Mutating an antibody Fv against a Xanthomonas LprI family protein

The starting design is an antibody Fv that sits across a helix and the neighboring loops of a Xanthomonas protein, or one domain of it, from the LprI family of lysozyme inhibitors. Every structure and effect described here is predicted, and none comes from a binding measurement.

Target: MDLATTAQSNACWTKEVAQSQAHLNDYLQAARTRALTDFGLSADAFDAAQAAWRTYSERQCGNVRVLWGTASVALAKAASCRVDLNDQRSHDLWKSYLTYADRTPSIMPEPALRSGK

Starting design: VH: EVQLQESGPSLVKPSQTLSLTCSVTGDSITSGLWSWIRKFPGNKLEYMGYINTDGDTDYHPSLKSRISITRDTSKNQYYLQLNSVTTEDTATYYCARNPGEYWGQGTSVTVSS VL: DIVLTQSPATLSVTPGDSVSLSCRASQSVMPFLHWYQQKSHESPRLLIKYASTRMSGIPSRFSGSGSGTDFTLSINSVETEDFGMYFCQQTFQFPLTFGGGTKLEIK

Numbering is sequential along each chain; H: and L: mark the heavy and light chains, and unprefixed residues are the target's. The light chain covers the helix from Gln29 to Asp38 and reaches Tyr100 and Ile107 in a loop. The heavy chain meets the end of that helix and the following loop, at Gly40 and Ser42. Each round is compared with the baseline, the best design so far.

Round 1 combines H:N52L, H:N98H, L:T91N and L:F92H. H:Asn52 and H:Asn98 hydrogen-bond to the backbones of Gly40 and Thr37 respectively, the L:Thr91 backbone bonds to Thr37, and L:Phe92 rests on Gln29. The set is predicted to weaken binding. The variant has no reliable pose, so explanations are tentative, but leucine cannot supply asparagine's side-chain hydrogen bond.

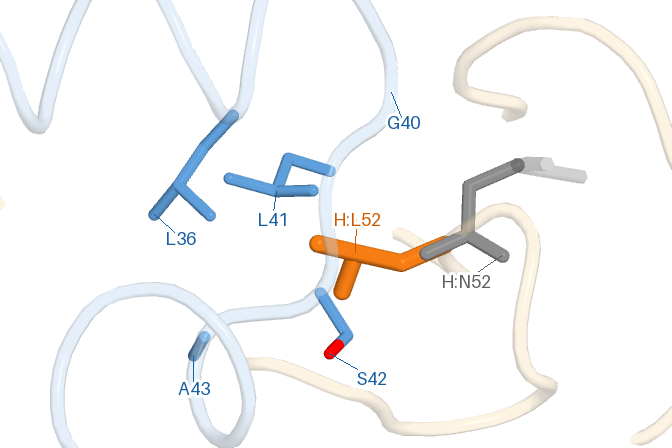
H:N52L near Gly40 and Ser42, with the old side chain gray, the new one orange and target residues blue. Only one of the repeated predictions is pictured each time, with dashes for its possible hydrogen bonds; the description keeps to bonds found in a majority of the models.

Round 2 makes L:F32S and L:Y50I in CDR-L1 and CDR-L2. L:Phe32 lies against Ala30, Thr33 and Arg34, while L:Tyr50 hydrogen-bonds to Arg34 and Asp38 and touches Tyr100 and Ile107. Binding is predicted to weaken. Placement is uncertain, though serine probably covers too little of the helix, and isoleucine has no polar group for Asp38.

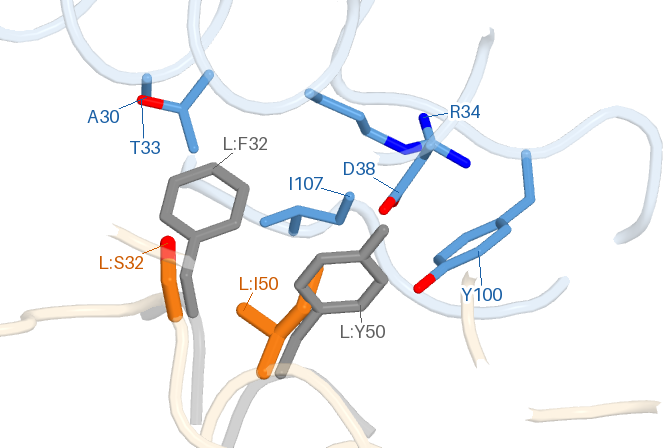
L:Y50I and L:F32S, overlaid on the earlier pose, near Arg34, Asp38 and Tyr100.

Round 3 tries H:L33S, H:T53W, L:F32W and L:L96I. H:Leu33 contacts Thr37 and Gly40, H:Thr53 hydrogen-bonds to the Gly40 backbone, L:Phe32 covers the helix, and L:Leu96 grazes Thr37. Together they are predicted to weaken binding. No dependable arrangement emerges; the tryptophans may crowd the interface while serine leaves a gap.

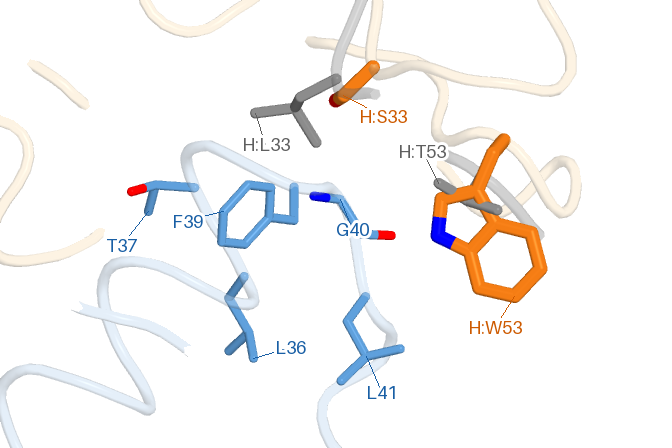
H:T53W and H:L33S, overlaid on the earlier pose, beside Thr37 and Gly40.

Round 4 pairs H:P99H with L:T53S. H:Pro99, in CDR-H3, sits against Asp38, and L:Thr53 only brushes Tyr100 and Thr104. The prediction is weaker binding. The new contacts are unresolved, but losing proline could loosen the loop that meets Asp38.

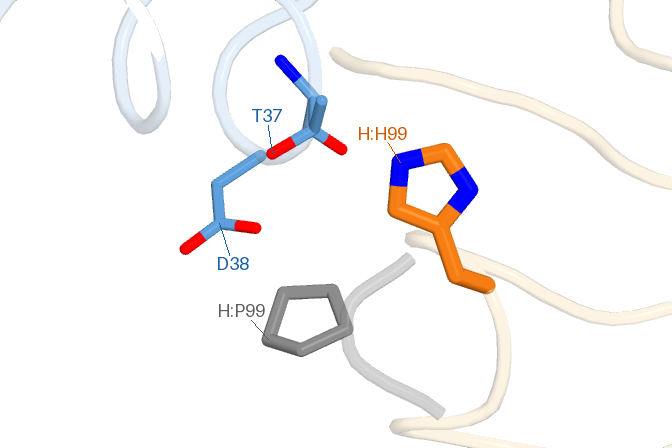
H:P99H, overlaid on the earlier pose, beside Thr37 and Asp38.

Round 5 brings H:N52Y, H:D56Y, L:F32I and L:Y50S. H:Asn52 bonds to Gly40, H:Asp56 skims Ser42, and L:Phe32 and L:Tyr50 both meet Arg34. This combination is predicted to weaken binding. Its pose is doubtful. Plausibly it adds bulk at the Gly40 loop while stripping useful rings from the helix.

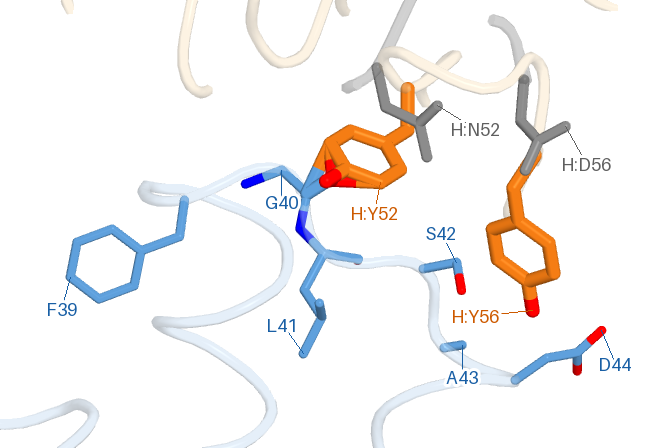
H:N52Y and H:D56Y along the stretch from Phe39 to Asp44.

Round 6 changes the light chain with L:F32M, L:Y50W, L:T53W and L:F92S. The phenylalanines lie along the helix, L:Tyr50 bonds to Arg34 and Asp38, and L:Thr53 lightly touches Tyr100. Weaker binding is predicted. Without a trustworthy pose the cause stays open, although tryptophan may not fit where tyrosine reaches Asp38.

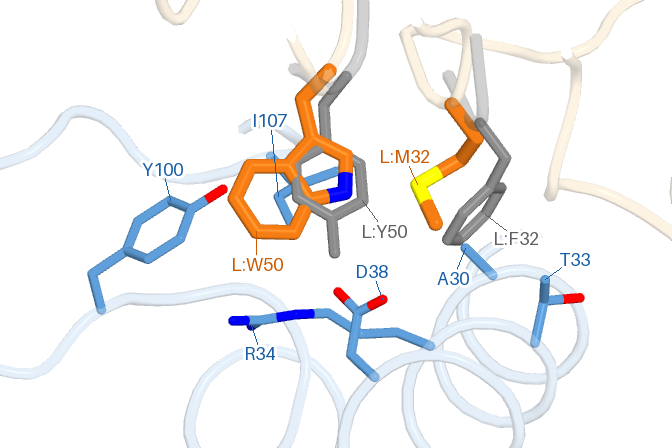
L:Y50W and L:F32M near Thr33, Arg34, Asp38 and Tyr100.

Round 7 applies L:F32A and L:Y50P to the rings that span the surface from Ala30 to Asp38, Tyr100 and Ile107. The pair is predicted to weaken binding. The variant cannot be placed securely; both replacements likely give up contact area, and proline may also distort CDR-L2.

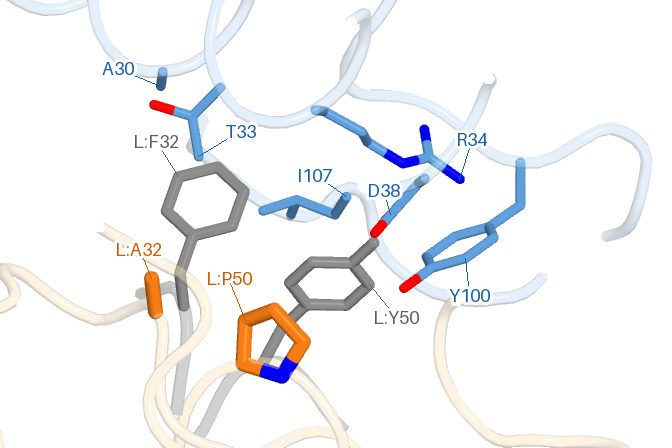
L:Y50P and L:F32A, overlaid on the earlier pose, near Ala30, Arg34 and Asp38.

Round 8 introduces H:T53S, H:P99Y, L:P31I and L:T91L. The threonines hydrogen-bond to Gly40 and Thr37 respectively, H:Pro99 contacts Asp38, and L:Pro31 contacts Ile107. These mutations are predicted to weaken binding. The pose is again unsettled. Serine keeps threonine's hydroxyl but lacks its methyl, and the other replacements may be too large.

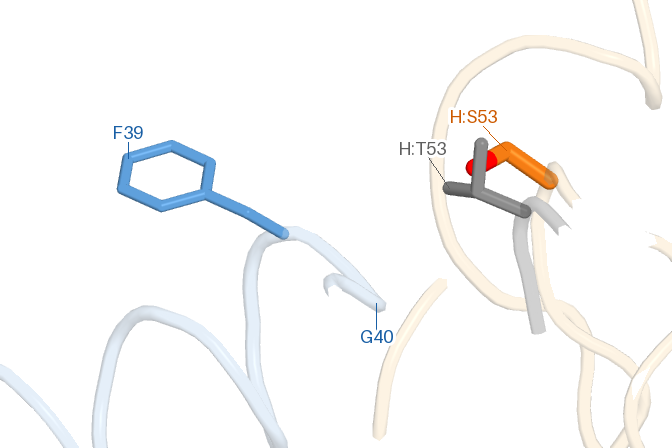
H:T53S, overlaid on the earlier pose, beside Phe39 and Gly40.

Round 9 makes L:T53Q and L:L96Y. L:Thr53 has only glancing contact with Tyr100 and Thr104, as does L:Leu96 with Thr37. The pair is predicted to strengthen binding and becomes the baseline. L:Gln53 leans on Tyr100 and hydrogen-bonds to it and to the Pro105 backbone, while L:Tyr96 settles against Thr37. Longer side chains seem to close gaps, though their shares cannot be separated. Meanwhile H:Asn98 loses its bond to Thr37, and L:Tyr50 loses its bond to Arg34 and its contact with Tyr100.

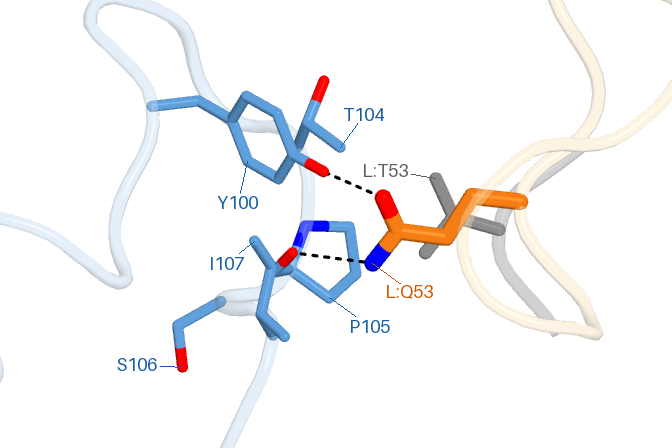
L:T53Q beside Tyr100, Thr104 and Pro105.

Round 10 tries L:Q53T and L:Y96P, replacing the glutamine bonded to Tyr100 and Pro105 and the tyrosine against Thr37. Binding is predicted to weaken sharply. No credible pose results. Since threonine merely restores the starting residue, proline is the likelier culprit, perhaps by leaving Thr37 uncovered or reshaping CDR-L3.

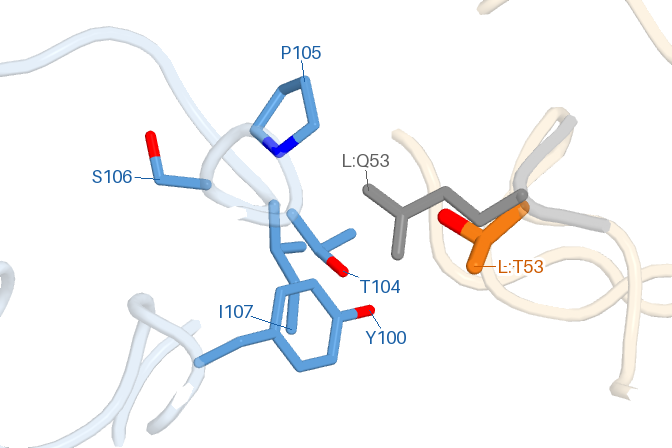
L:Q53T beside Tyr100, Pro105 and Ile107.

Round 11 combines H:T53P and L:F32Y. H:Thr53 shares a backbone-to-backbone hydrogen bond with Gly40, and L:Phe32 lies on Ala30, Thr33 and Arg34. They are predicted to weaken binding greatly. The geometry is uncertain, but proline lacks a backbone NH and could disrupt the pairing with Gly40. Tyrosine's extra hydroxyl may also lack room.

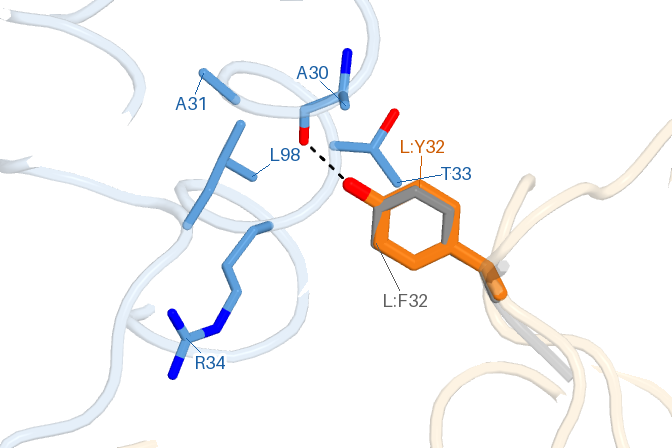
L:F32Y beside Ala30, Thr33 and Arg34.

Round 12 makes L:Y50H alone, where the tyrosine now bonds to Asp38 and touches Ile107. This mutation is predicted to strengthen binding and joins the baseline. L:His50 hydrogen-bonds to both Asp38 and Tyr100 and nestles against Tyr100 and Ile107. Its compact ring, with nitrogens that can donate or accept, probably bridges this site better than tyrosine. Elsewhere L:Met30 gains contact with Gln29, Ala30 and Met108, while L:Gln53 loses its bonds to Tyr100 and Pro105.

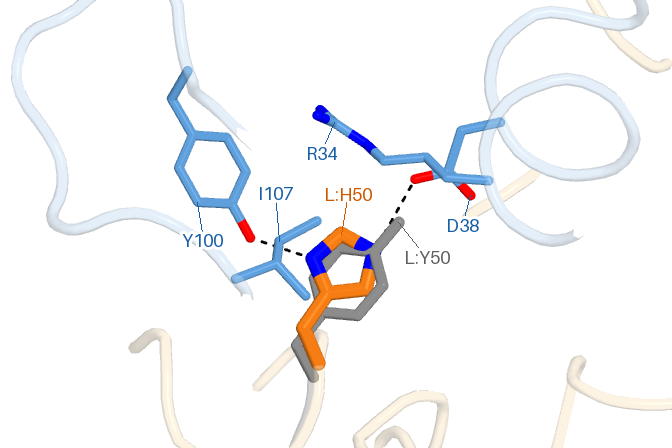
L:Y50H among Arg34, Asp38, Tyr100 and Ile107.

Round 13 pairs H:T53V with L:Q53T. H:Thr53 bonds to the backbones of Phe39 and Gly40, and L:Gln53 rests on Tyr100 and Thr104. The prediction is stronger binding, and both are carried forward. H:Val53 keeps the backbone pairing with Gly40 and fits against it, while L:Thr53 touches and hydrogen-bonds to Tyr100. At H:53 a small branched shape may matter more than a hydroxyl, consistent with the serine, tryptophan and proline variants, though either mutation could supply the gain.

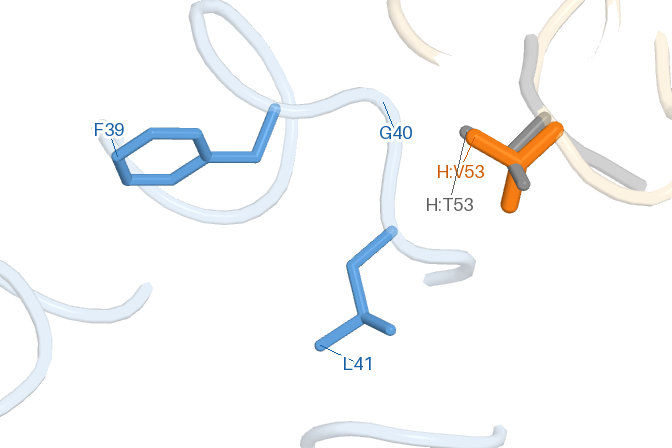
H:T53V beside Phe39, Gly40 and Leu41.

Round 14 introduces H:N52L and L:H50M. H:Asn52 sits against Gly40, and L:His50 links Asp38 with Tyr100. Much weaker binding is predicted. The pose is unreliable, but methionine could hardly reproduce histidine's hydrogen bonds. Leucine at H:52, also present in round 1, may contribute.

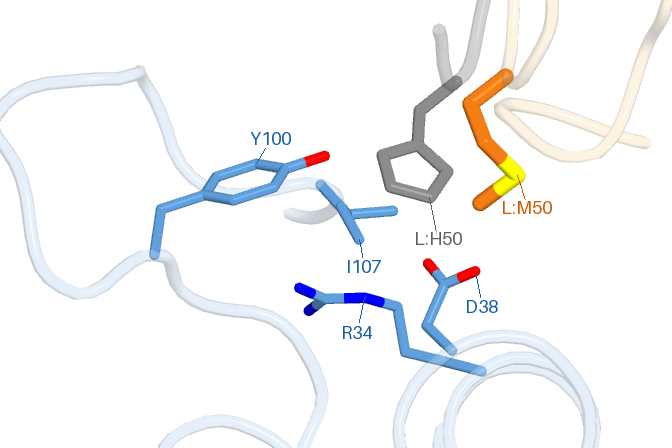
L:H50M near Asp38, Tyr100 and Ile107.

Round 15 makes L:F92L and L:Y96F in CDR-L3. L:Phe92 covers Gln29 and Thr33, and L:Tyr96 meets Thr37. The pair is predicted to weaken binding. L:Phe96 still contacts Thr37, but L:Leu92 only grazes Thr33. L:Met30 also loses Gln29 and Ala30, and L:Thr91 loses Thr37. Thinner coverage of the helix is a likely cause, although the missing tyrosine hydroxyl could matter too.

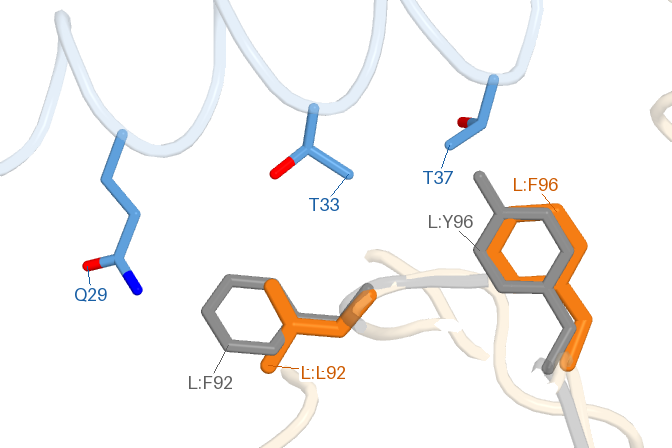
L:F92L and L:Y96F beside Gln29, Thr33 and Thr37.

Round 16 combines H:D54P, H:D56E, L:P31V and L:M55V. H:Asp54 hydrogen-bonds to Ser42, H:Asp56 skims it, L:Pro31 contacts Ile107, and L:Met55 has no lasting target contact. The set is predicted to strengthen binding and becomes the baseline. H:Pro54 just brushes Gly40 and Ser42, H:Glu56 approaches the like-charged Asp44, L:Val31 grazes Ile107, and L:Val55 remains out of steady contact. These contacts do not explain the gain.

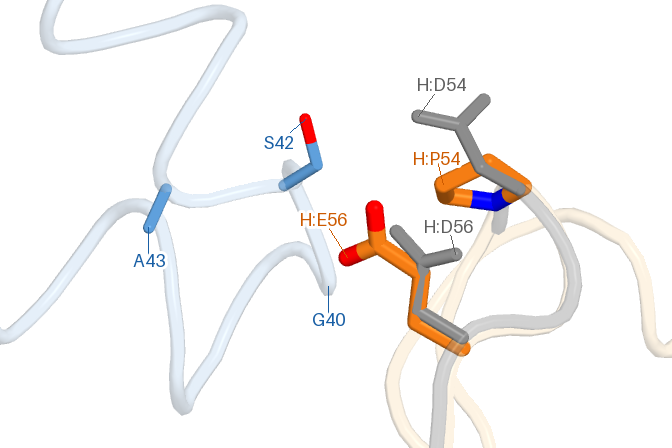
H:D54P and H:D56E near Gly40, Ser42 and Ala43.

This baseline is the best design overall, with a confidently modelled interface and far stronger predicted binding than the start. It carries H:T53V, H:D54P, H:D56E, L:P31V, L:Y50H, L:M55V and L:L96Y.

Final design: VH: EVQLQESGPSLVKPSQTLSLTCSVTGDSITSGLWSWIRKFPGNKLEYMGYINVPGETDYHPSLKSRISITRDTSKNQYYLQLNSVTTEDTATYYCARNPGEYWGQGTSVTVSS VL: DIVLTQSPATLSVTPGDSVSLSCRASQSVMVFLHWYQQKSHESPRLLIKHASTRVSGIPSRFSGSGSGTDFTLSINSVETEDFGMYFCQQTFQFPYTFGGGTKLEIK

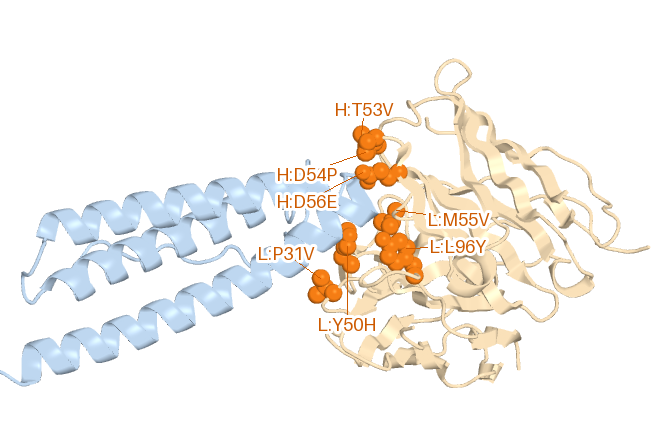
The final complex, with the target pale blue, the binder pale orange and side chains that differ from the start as orange spheres.

The predictions favor broad, largely aromatic coverage of the target helix: L:Phe32 over Ala30, Thr33 and Arg34, L:Phe92 and L:Met30 at Gln29, and L:Tyr96 with L:Thr91 and H:Leu33 around Thr37. Between Asp38 and Tyr100 they favor a compact, hydrogen-bonding histidine at L:50, the only mutation tested alone, flanked by H:Pro99 at Asp38 and L:Thr53 at Tyr100. At Gly40 they favor H:Asn52 and a small branched residue at H:53 that preserves the backbone pairing.

They disfavor replacing L:Phe32, putting nonpolar side chains at L:50, adding bulk beside Gly40, and placing proline at H:53 or L:96. These warnings come from combined mutations, mostly with uncertain poses, so they are cautions more than rules for single residues.